# Minibinder design against a Rhizobium DUF1476 domain-containing protein

Target sequence: MADFRDRKKAMEDQYFQDAERTLKLKSRHDRLLAKWIAGLIGRDDVAGYADEITDARFKGGGDAGVLSKALADLQAAGHSISEQDVAAKMREFMVEAAEQL

Starting binder: ERRRRRRERRERRMLRVIIRRVRREAKRERRRRPSRRRPYKELEKRLDKLLEALDNGESPDDIEKRLYRVVILLDFLDAGDDDAVRAYFPPA

Folding the sequences together gives this model.
């Protein structure tokens, strides 16, 4: 009885640990990205901008939705930046986020 | 299909337990750190909405988004980026 309960709890903990790591990675990436873009477009409300990034991520596009929003916001603020450049920055932030975990 | 629904119910039950624990911790931190009262109050609000969404049986995609909003706010608080948090949640 005690062995079964302990094994069940250990399996449940491992499952949530993997999911928690994935969620922390994506959220850390989006925080770093939001801080970078907010600085370039003059947004003082970095956490508020991160909420907009979250909305873009969950509108069904995932990383592609985030990329599209980021590109549009940077270009609207007058930056000459390509989709490729934004994608490269996103890859850099993903690496940075992974290193910080 | 039946196995998937049982797994989903088990996952939601476990998530509720975790959310309630995090909410208790957020309330404690809000009292302990008065200068960060508003961000921690927002965190409690997001946790309450997530619990409500679980109770109402919202879709897995909606639940994931609400959880994401909790986790990214936690990441801002853990990072200690006071300018970013201050601009979003100005001092009282």
């Amino acid at each position: 009885m005690a062995d079964f309960r302990d094994r069940k709890k250990a399996m449940e903990d491992q499952y949530f640990q993997d999911a928690e790591r994935t969620l922390k990675l994506k959220s850390r990436h989006d925080r770093l990205l939001a801080k970078w873009i907010a600085g370039l477009i003059g947004r003082d409300d970095v956490a508020g901008y991160a909420d907009e990034i979250t909305d873009a991520r969950f509108k069904g596009g995932g990383d592609a939705g985030v990329l599209s929003k980021a590109l549009a916001d940077l270009q609207a603020a007058g930056h000459s930046i390509s989709e490729q450049d934004v994608a490269a920055k996103m890859r850099e932030f993903m690496v940075e986020a992974a290193e910080q975990l | 299909e039946r196995r998937r629904r049982r797994r989903e119910r088990r996952e939601r039950r476990m998530l509720r337990v975790i959310i309630r624990r995090v909410r208790r911790e957020a309330k404690r931190e809000r009292r302990r750190r008065p200068s960060r009262r508003r961000p921690y109050k927002e965190l409690e609000k997001r946790l309450d909405k997530l619990l409500e969404a679980l109770d109402n049986g919202e879709s897995p995609d909606d639940i994931e988004k609400r959880l994401y909003r909790v986790v990214i706010l936690l990441d801002f608080l853990d990072a200690g980026d006071d300018d970013a948090v201050r601009a979003y949640f100005p001092p009282a």

All structures and effects on binding described here are computed predictions, not measurements.

## Binder helix 3 and its neighbours

Step 1 makes the replacements L67F and I72M in binder helix 3, where L67 touches target L23 and I72 lies against target S27 and D30. With these, the predicted complex seems far more loosely bound. F67 still meets L23, while M72 reaches A50 and makes a backbone hydrogen bond to S27. The larger side chains may fit poorly, but the contacts do not show which is responsible.

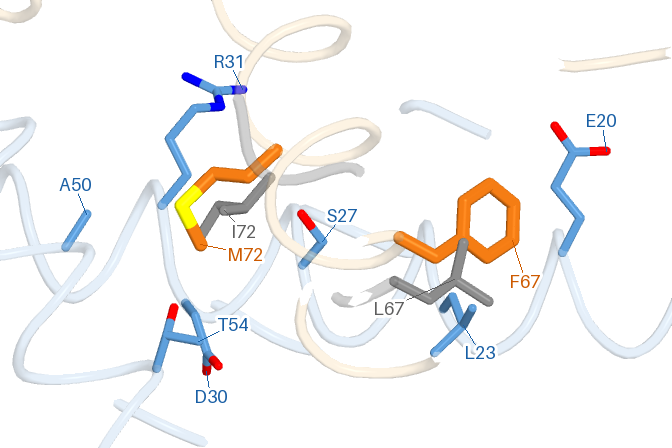
L67F and I72M near target L23, S27, D30 and A50, with old side chains gray, new ones orange and target residues blue. Dashes in these pictures mark polar contacts in a single prediction; the discussion ignores those that don't recur across predictions.

Step 2 tries F76W and Y88N. Binder F76 sits among target R31, V46, A47 and A50, and Y88, in helix 4, covers target A47 and G48 and hydrogen-bonds to D51. By the model's reckoning, the variant is a much weaker binder than the starting design. It has no reliable placement on the target. Tryptophan may be too bulky, or asparagine too short.

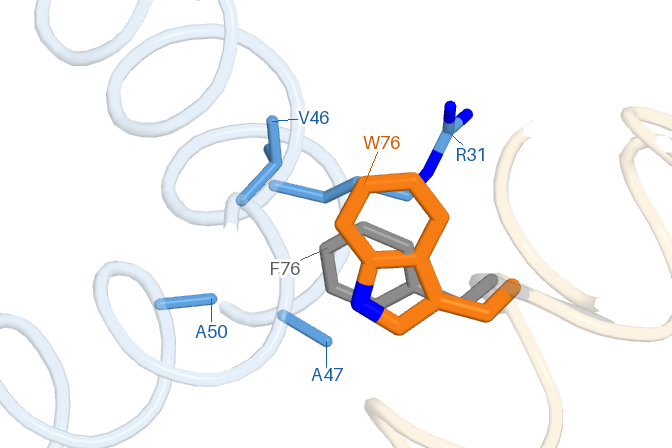
F76W beside target R31, V46, A47 and A50.

Step 3 pairs L15F with E64D. Binder L15, in helix 1, only grazes target F16, and E64, in helix 3, rests on target F58. With these applied, predicted binding is reduced. F15 touches target Y15, but D64 leaves F58 and lies near target E20, where like charges may repel.

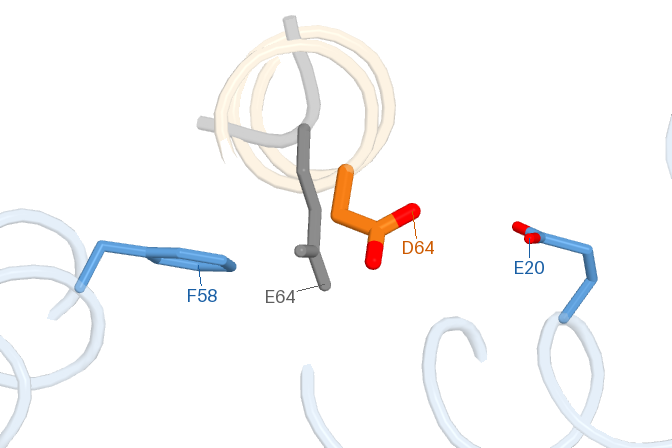
E64D with target E20 and F58.

Step 4 tests E11D and D83E. Binder E11 touches and hydrogen-bonds to target Y15, while D83 has no lasting contact. Applied to the starting design, the pair is binding-neutral in the prediction. Neither new residue holds on to the target, so the bond to Y15 looks dispensable, and neither is kept.

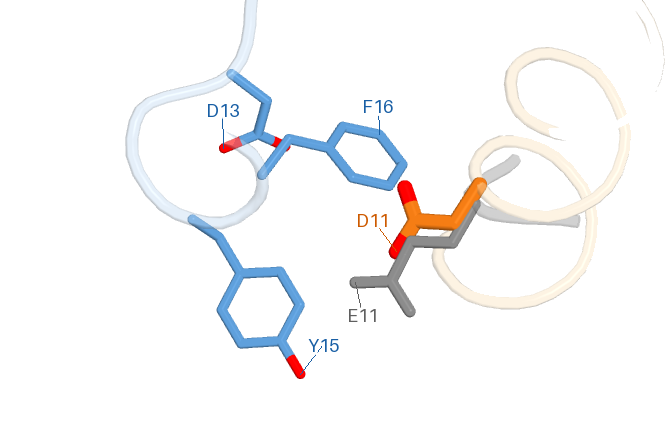
E11D near target D13, Y15 and F16.

Step 5 introduces V71Y and F76D. Binder V71 touches target K24, and F76 lies in the patch by target V46 and A47. The expected effect is to reduce binding sharply. No dependable complex emerges. Aspartate puts a charge on a largely nonpolar surface, and tyrosine may crowd position 71.

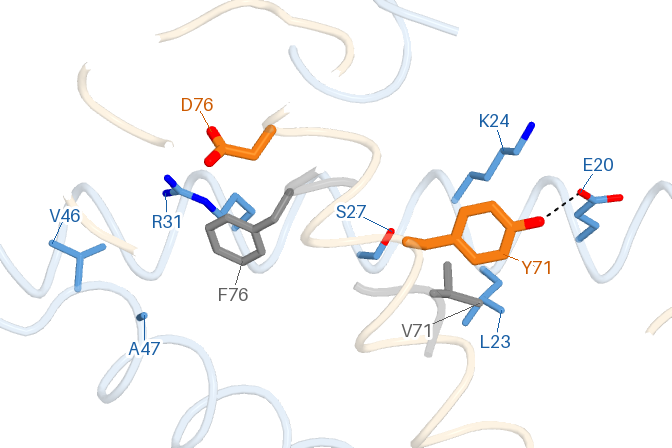
V71Y and F76D with target K24, R31, V46 and A47.

Step 6 combines V71Q, again beside target K24, with D75M, at a binder aspartate that forms salt bridges with target R28 and R31. The modelled complex seems far more loosely bound. The binder's position becomes uncertain. Methionine cannot pair with the arginines, a plausible cost, though the polar glutamine may also contribute.

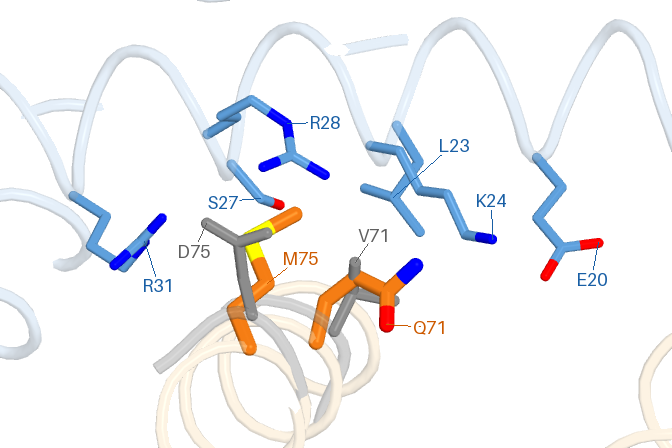
V71Q and D75M with target K24, R28 and R31.

## The face opposite target L23, D55 and F58

Step 7 makes R10F and R69K. Binder R10, in helix 1, only brushes target E12, and R69, in helix 3, forms a salt bridge with target D51. By the model's reckoning, this variant is a stronger binder than the starting design, and it becomes the best design so far. F10 lies against target E12 and F16, while K69 touches T54 and pairs with D55. Either the added aromatic contact or the relocated salt bridge could explain the gain.

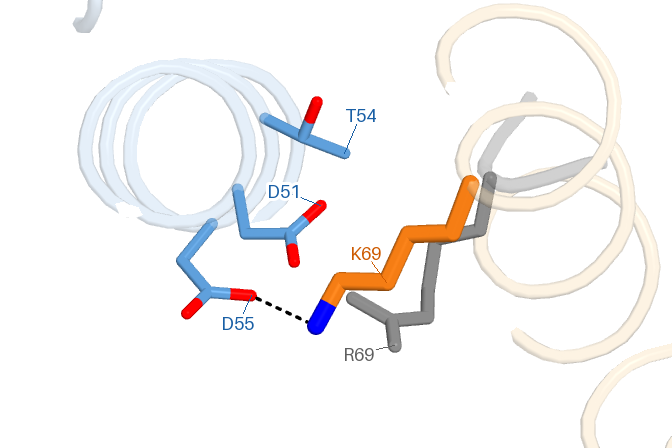
R69K with target D51, T54 and D55.

Step 8 tries Y68H and V71L. Binder Y68 is wedged among target L23, K26, S27, D30, T54, R57 and F58, with hydrogen bonds to D30, R57 and the backbone. V71 now touches target L23 and S27. With these applied, predicted binding is enhanced, and both are carried forward. H68 keeps K26, S27, T54, F58 and the bond to D30, and L71 spans L23 and K24. Binder F10 and M14 also gain contact with target Y15. The smaller ring and longer aliphatic chain may seat the helix better, despite the lost hydrogen bonds.

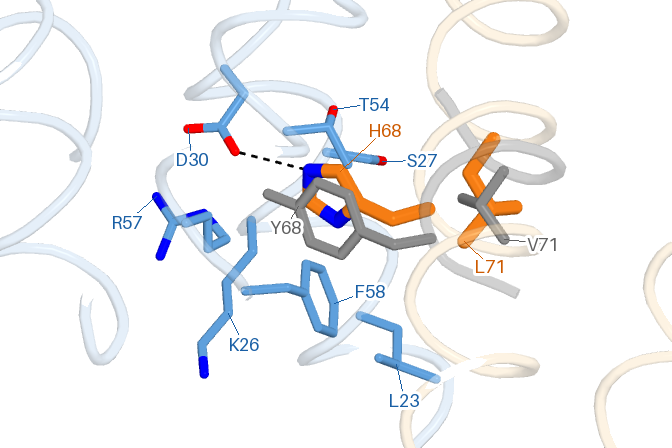
Y68H and V71L among target L23, K26, S27, D30, T54, R57 and F58.

Step 9 tests K65R and L71I. Binder K65 rests on target F58, and L71 on target L23 and K24. Applied to the best design so far, the pair is predicted to disfavor binding strongly. R65 adds a salt bridge to D55 and I71 adds contact with S27, but binder F10 loses target Y15 and F16, and binder R13 loses its salt bridge to target E12. A local change may be dislodging helix 1.

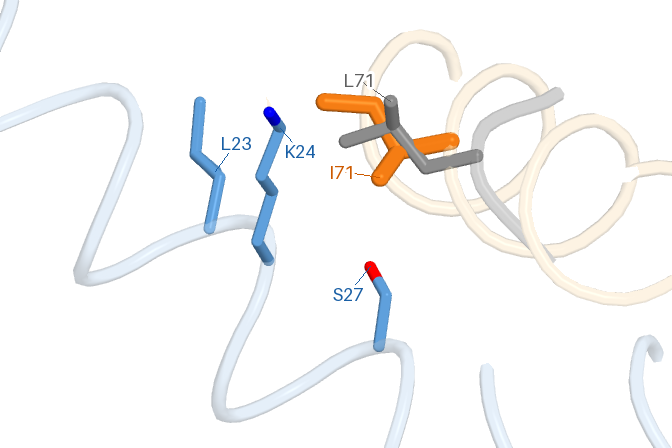
L71I with target L23, K24 and S27.

Step 10 repeats K65R, at the lysine touching target F58, with P39L, at a helix 2 position that has no lasting target contact. The computed effect is to improve binding, and this becomes the best design so far. R65 keeps F58 and pairs with D55, while L39 stays off the target. The salt bridge may help, as may removing a proline from a helix. The result also points to L71I as the likelier cause of the drop in step 9.

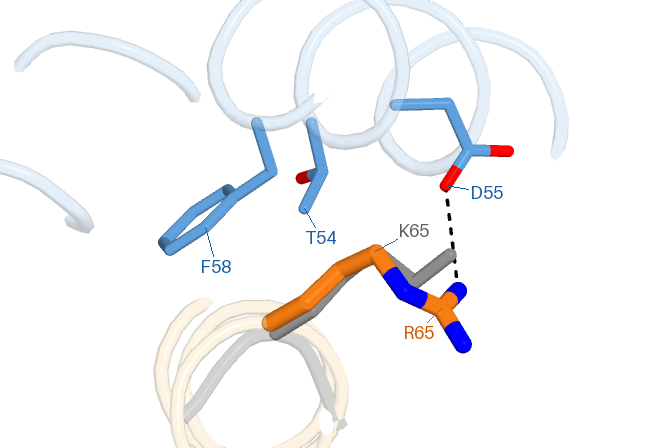
K65R with target T54, D55 and F58.

Step 11 introduces R65V and L71V. Binder R65 contacts target D55 and F58, and L71 contacts L23 and K24. The predicted complex seems about as tightly bound, and the variant is not kept. V65 retains F58 without the salt bridge, and V71 touches L23, K24 and S27. Valine is branched near the backbone like isoleucine, so branching alone would not explain step 9.

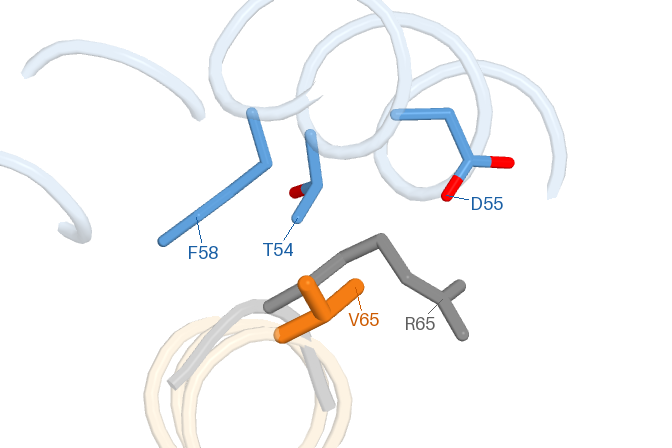
R65V beside target T54, D55 and F58.

## Charged and aromatic contacts around the interface

Step 12 makes E64Y and K69E. Binder E64 touches target L23 and F58, while K69 lies along target D51 and T54 and pairs with D55. By the model's reckoning, the variant is a much weaker binder than the best design so far. It finds no convincing binding position. Glutamate facing D51 and D55 would probably be repelled, although the bulky tyrosine could share the blame.

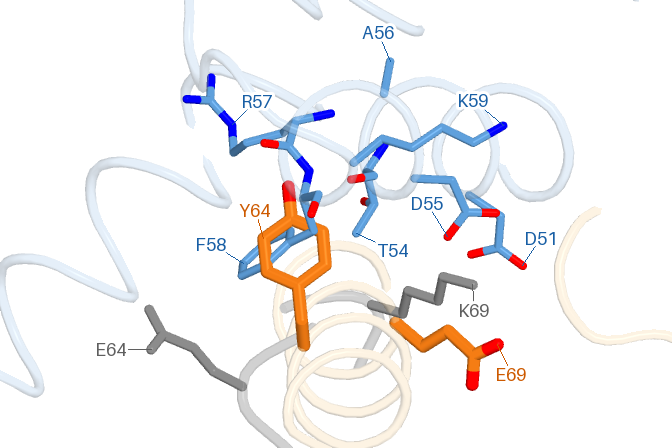
E64Y and K69E, overlaid on the earlier design's pose, with target D51, T54, D55 and F58.

Step 13 pairs R13N with R65V, replacing binder arginines that form salt bridges with target E12 and D55, respectively. With these applied, predicted binding is maintained, and the best design so far stands. N13 just grazes target F16, and V65 again holds F58. Neither salt bridge appears essential.

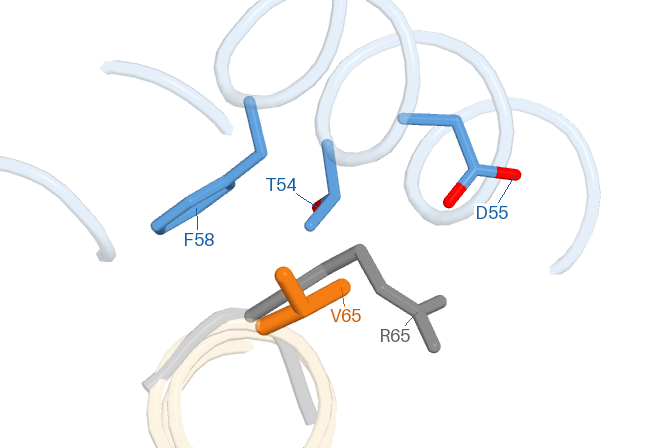
R65V next to target T54, D55 and F58.

Step 14 tries R13K and Y88F. Binder R13 pairs with target E12, and Y88 touches target A47 and D51, hydrogen-bonding to the latter. The pair is binding-neutral in the prediction and is not adopted. K13 keeps the salt bridge and adds target F16, while F88 still covers A47 and D51. The ring at 88 probably matters more than its hydroxyl.

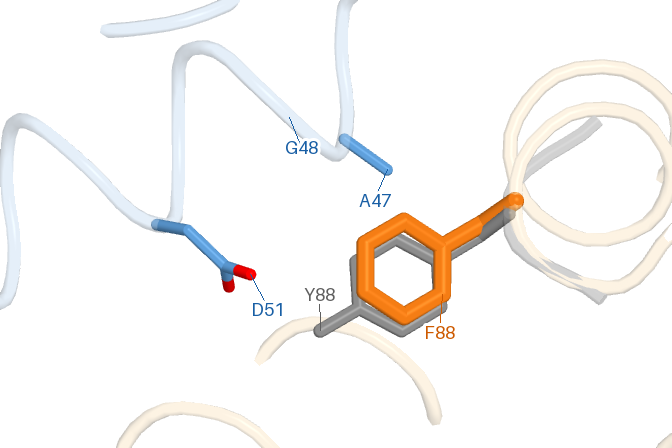
Y88F with target A47, G48 and D51.

Step 15 tests F76Y and D81G. Binder F76 contacts target R31, V46 and A47, and D81, in a loop, pairs with target K35. The expected effect is to reduce binding greatly. Y76 retains only R31, G81 has no lasting contact, and binder Y88 comes away from target D51. The added hydroxyl may not suit the nonpolar patch, and glycine both removes a charge pair and may loosen the loop.

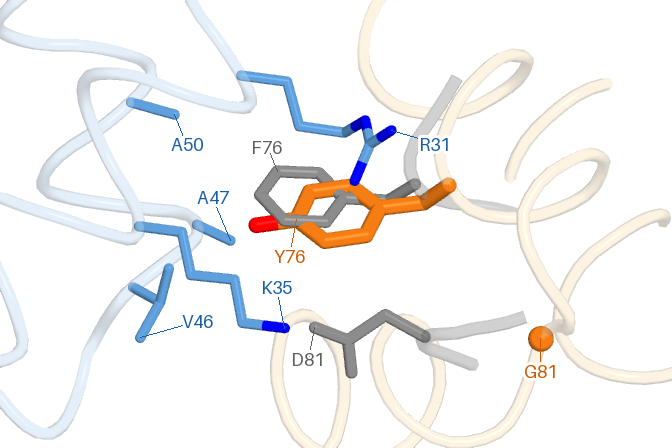
F76Y and D81G with target R31, K35, V46 and A47.

Step 16 combines R21E and E64D. Binder R21, in helix 1, pairs with target E20 and hydrogen-bonds to the backbone of target F16, while E64 touches L23 and F58. The modelled complex seems far more loosely bound. No trustworthy arrangement is found. The charge reversal likely sets E21 against E20, and the shorter D64 may add to the loss.

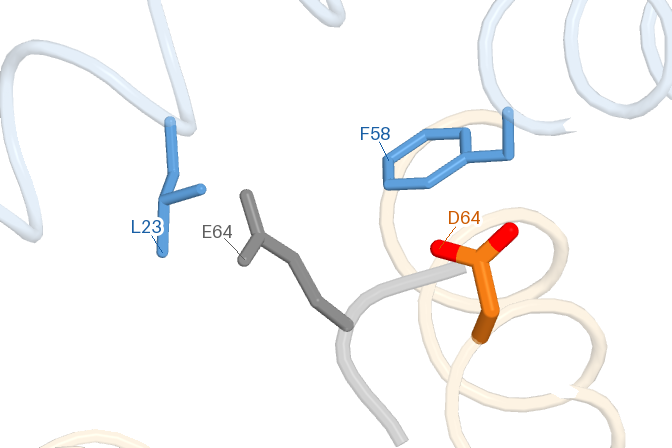
E64D, overlaid on the earlier design's pose, with target L23 and F58.

Step 17 makes F10Y and E64D. Binder F10 lies against target Y15 and F16, and E64 against L23 and F58. By the model's reckoning, the variant is a much weaker binder than the best design so far. The binder shifts, Y10 has no lasting contact, other helix 1 contacts disappear, and D64 keeps only F58. The hydroxyl may disturb the aromatic cluster, but E64D has accompanied a loss each time, so F10Y cannot be singled out.

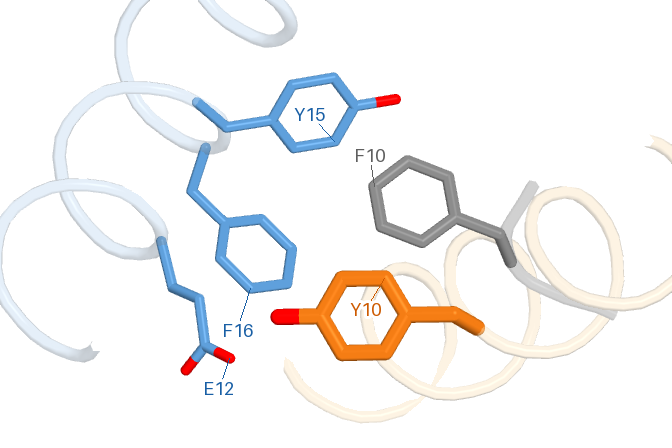
F10Y near target E12, Y15 and F16.

Step 18 tries L71I and I72E. Binder L71 touches target L23 and K24, and I72 sits among target S27, R31 and A50. With these applied, predicted binding is greatly reduced. The complex cannot be placed reliably. Burying a charge at 72 is probably costly, and I71 is already suspect from step 9.

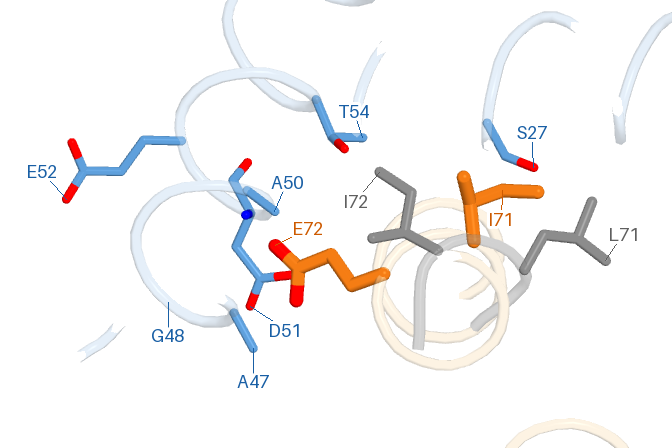
L71I and I72E, overlaid on the earlier design's pose, with target S27, A50, D51 and T54.

## What the target wants

The best design overall comes from step 10 and carries R10F, P39L, K65R, Y68H, R69K and V71L. It is predicted to bind far better than the starting design, with a confidently modelled interface.

Final binder: ERRRRRRERFERRMLRVIIRRVRREAKRERRRRPSRRRLYKELEKRLDKLLEALDNGESPDDIERRLHKVLILLDFLDAGDDDAVRAYFPPA

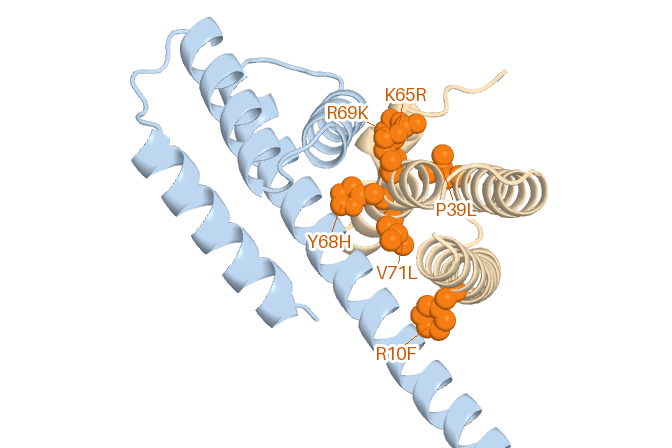
The final complex, with the target pale blue, the binder pale orange and side chains that differ from the start as orange spheres.

Because replacements come in pairs, preferences at single positions remain inferences. The predictions favor an interface centred on binder helix 3. Histidine at 68 bonds to target D30, leucine or valine at 71 covers target L23 and K24, isoleucine at 72 meets target S27 and A50, and phenylalanine at 76 lies against target V46 and A47. On either side, they favor phenylalanine at binder position 10 against target Y15 and F16, and an aromatic ring at 88 over target A47.

The favored charges complement the target: binder R21 faces E20, K69 faces D51 and D55, D75 faces R28 and R31, and D81 faces K35. Binder positions 13 and 65 are more tolerant and can give up their salt bridges.

The predictions argue against acidic residues at binder positions 21, 69, 72 and 76, larger rings at 76, isoleucine, tyrosine or glutamine at 71, shortening E64 to aspartate, and removing the charge at 75 or 81.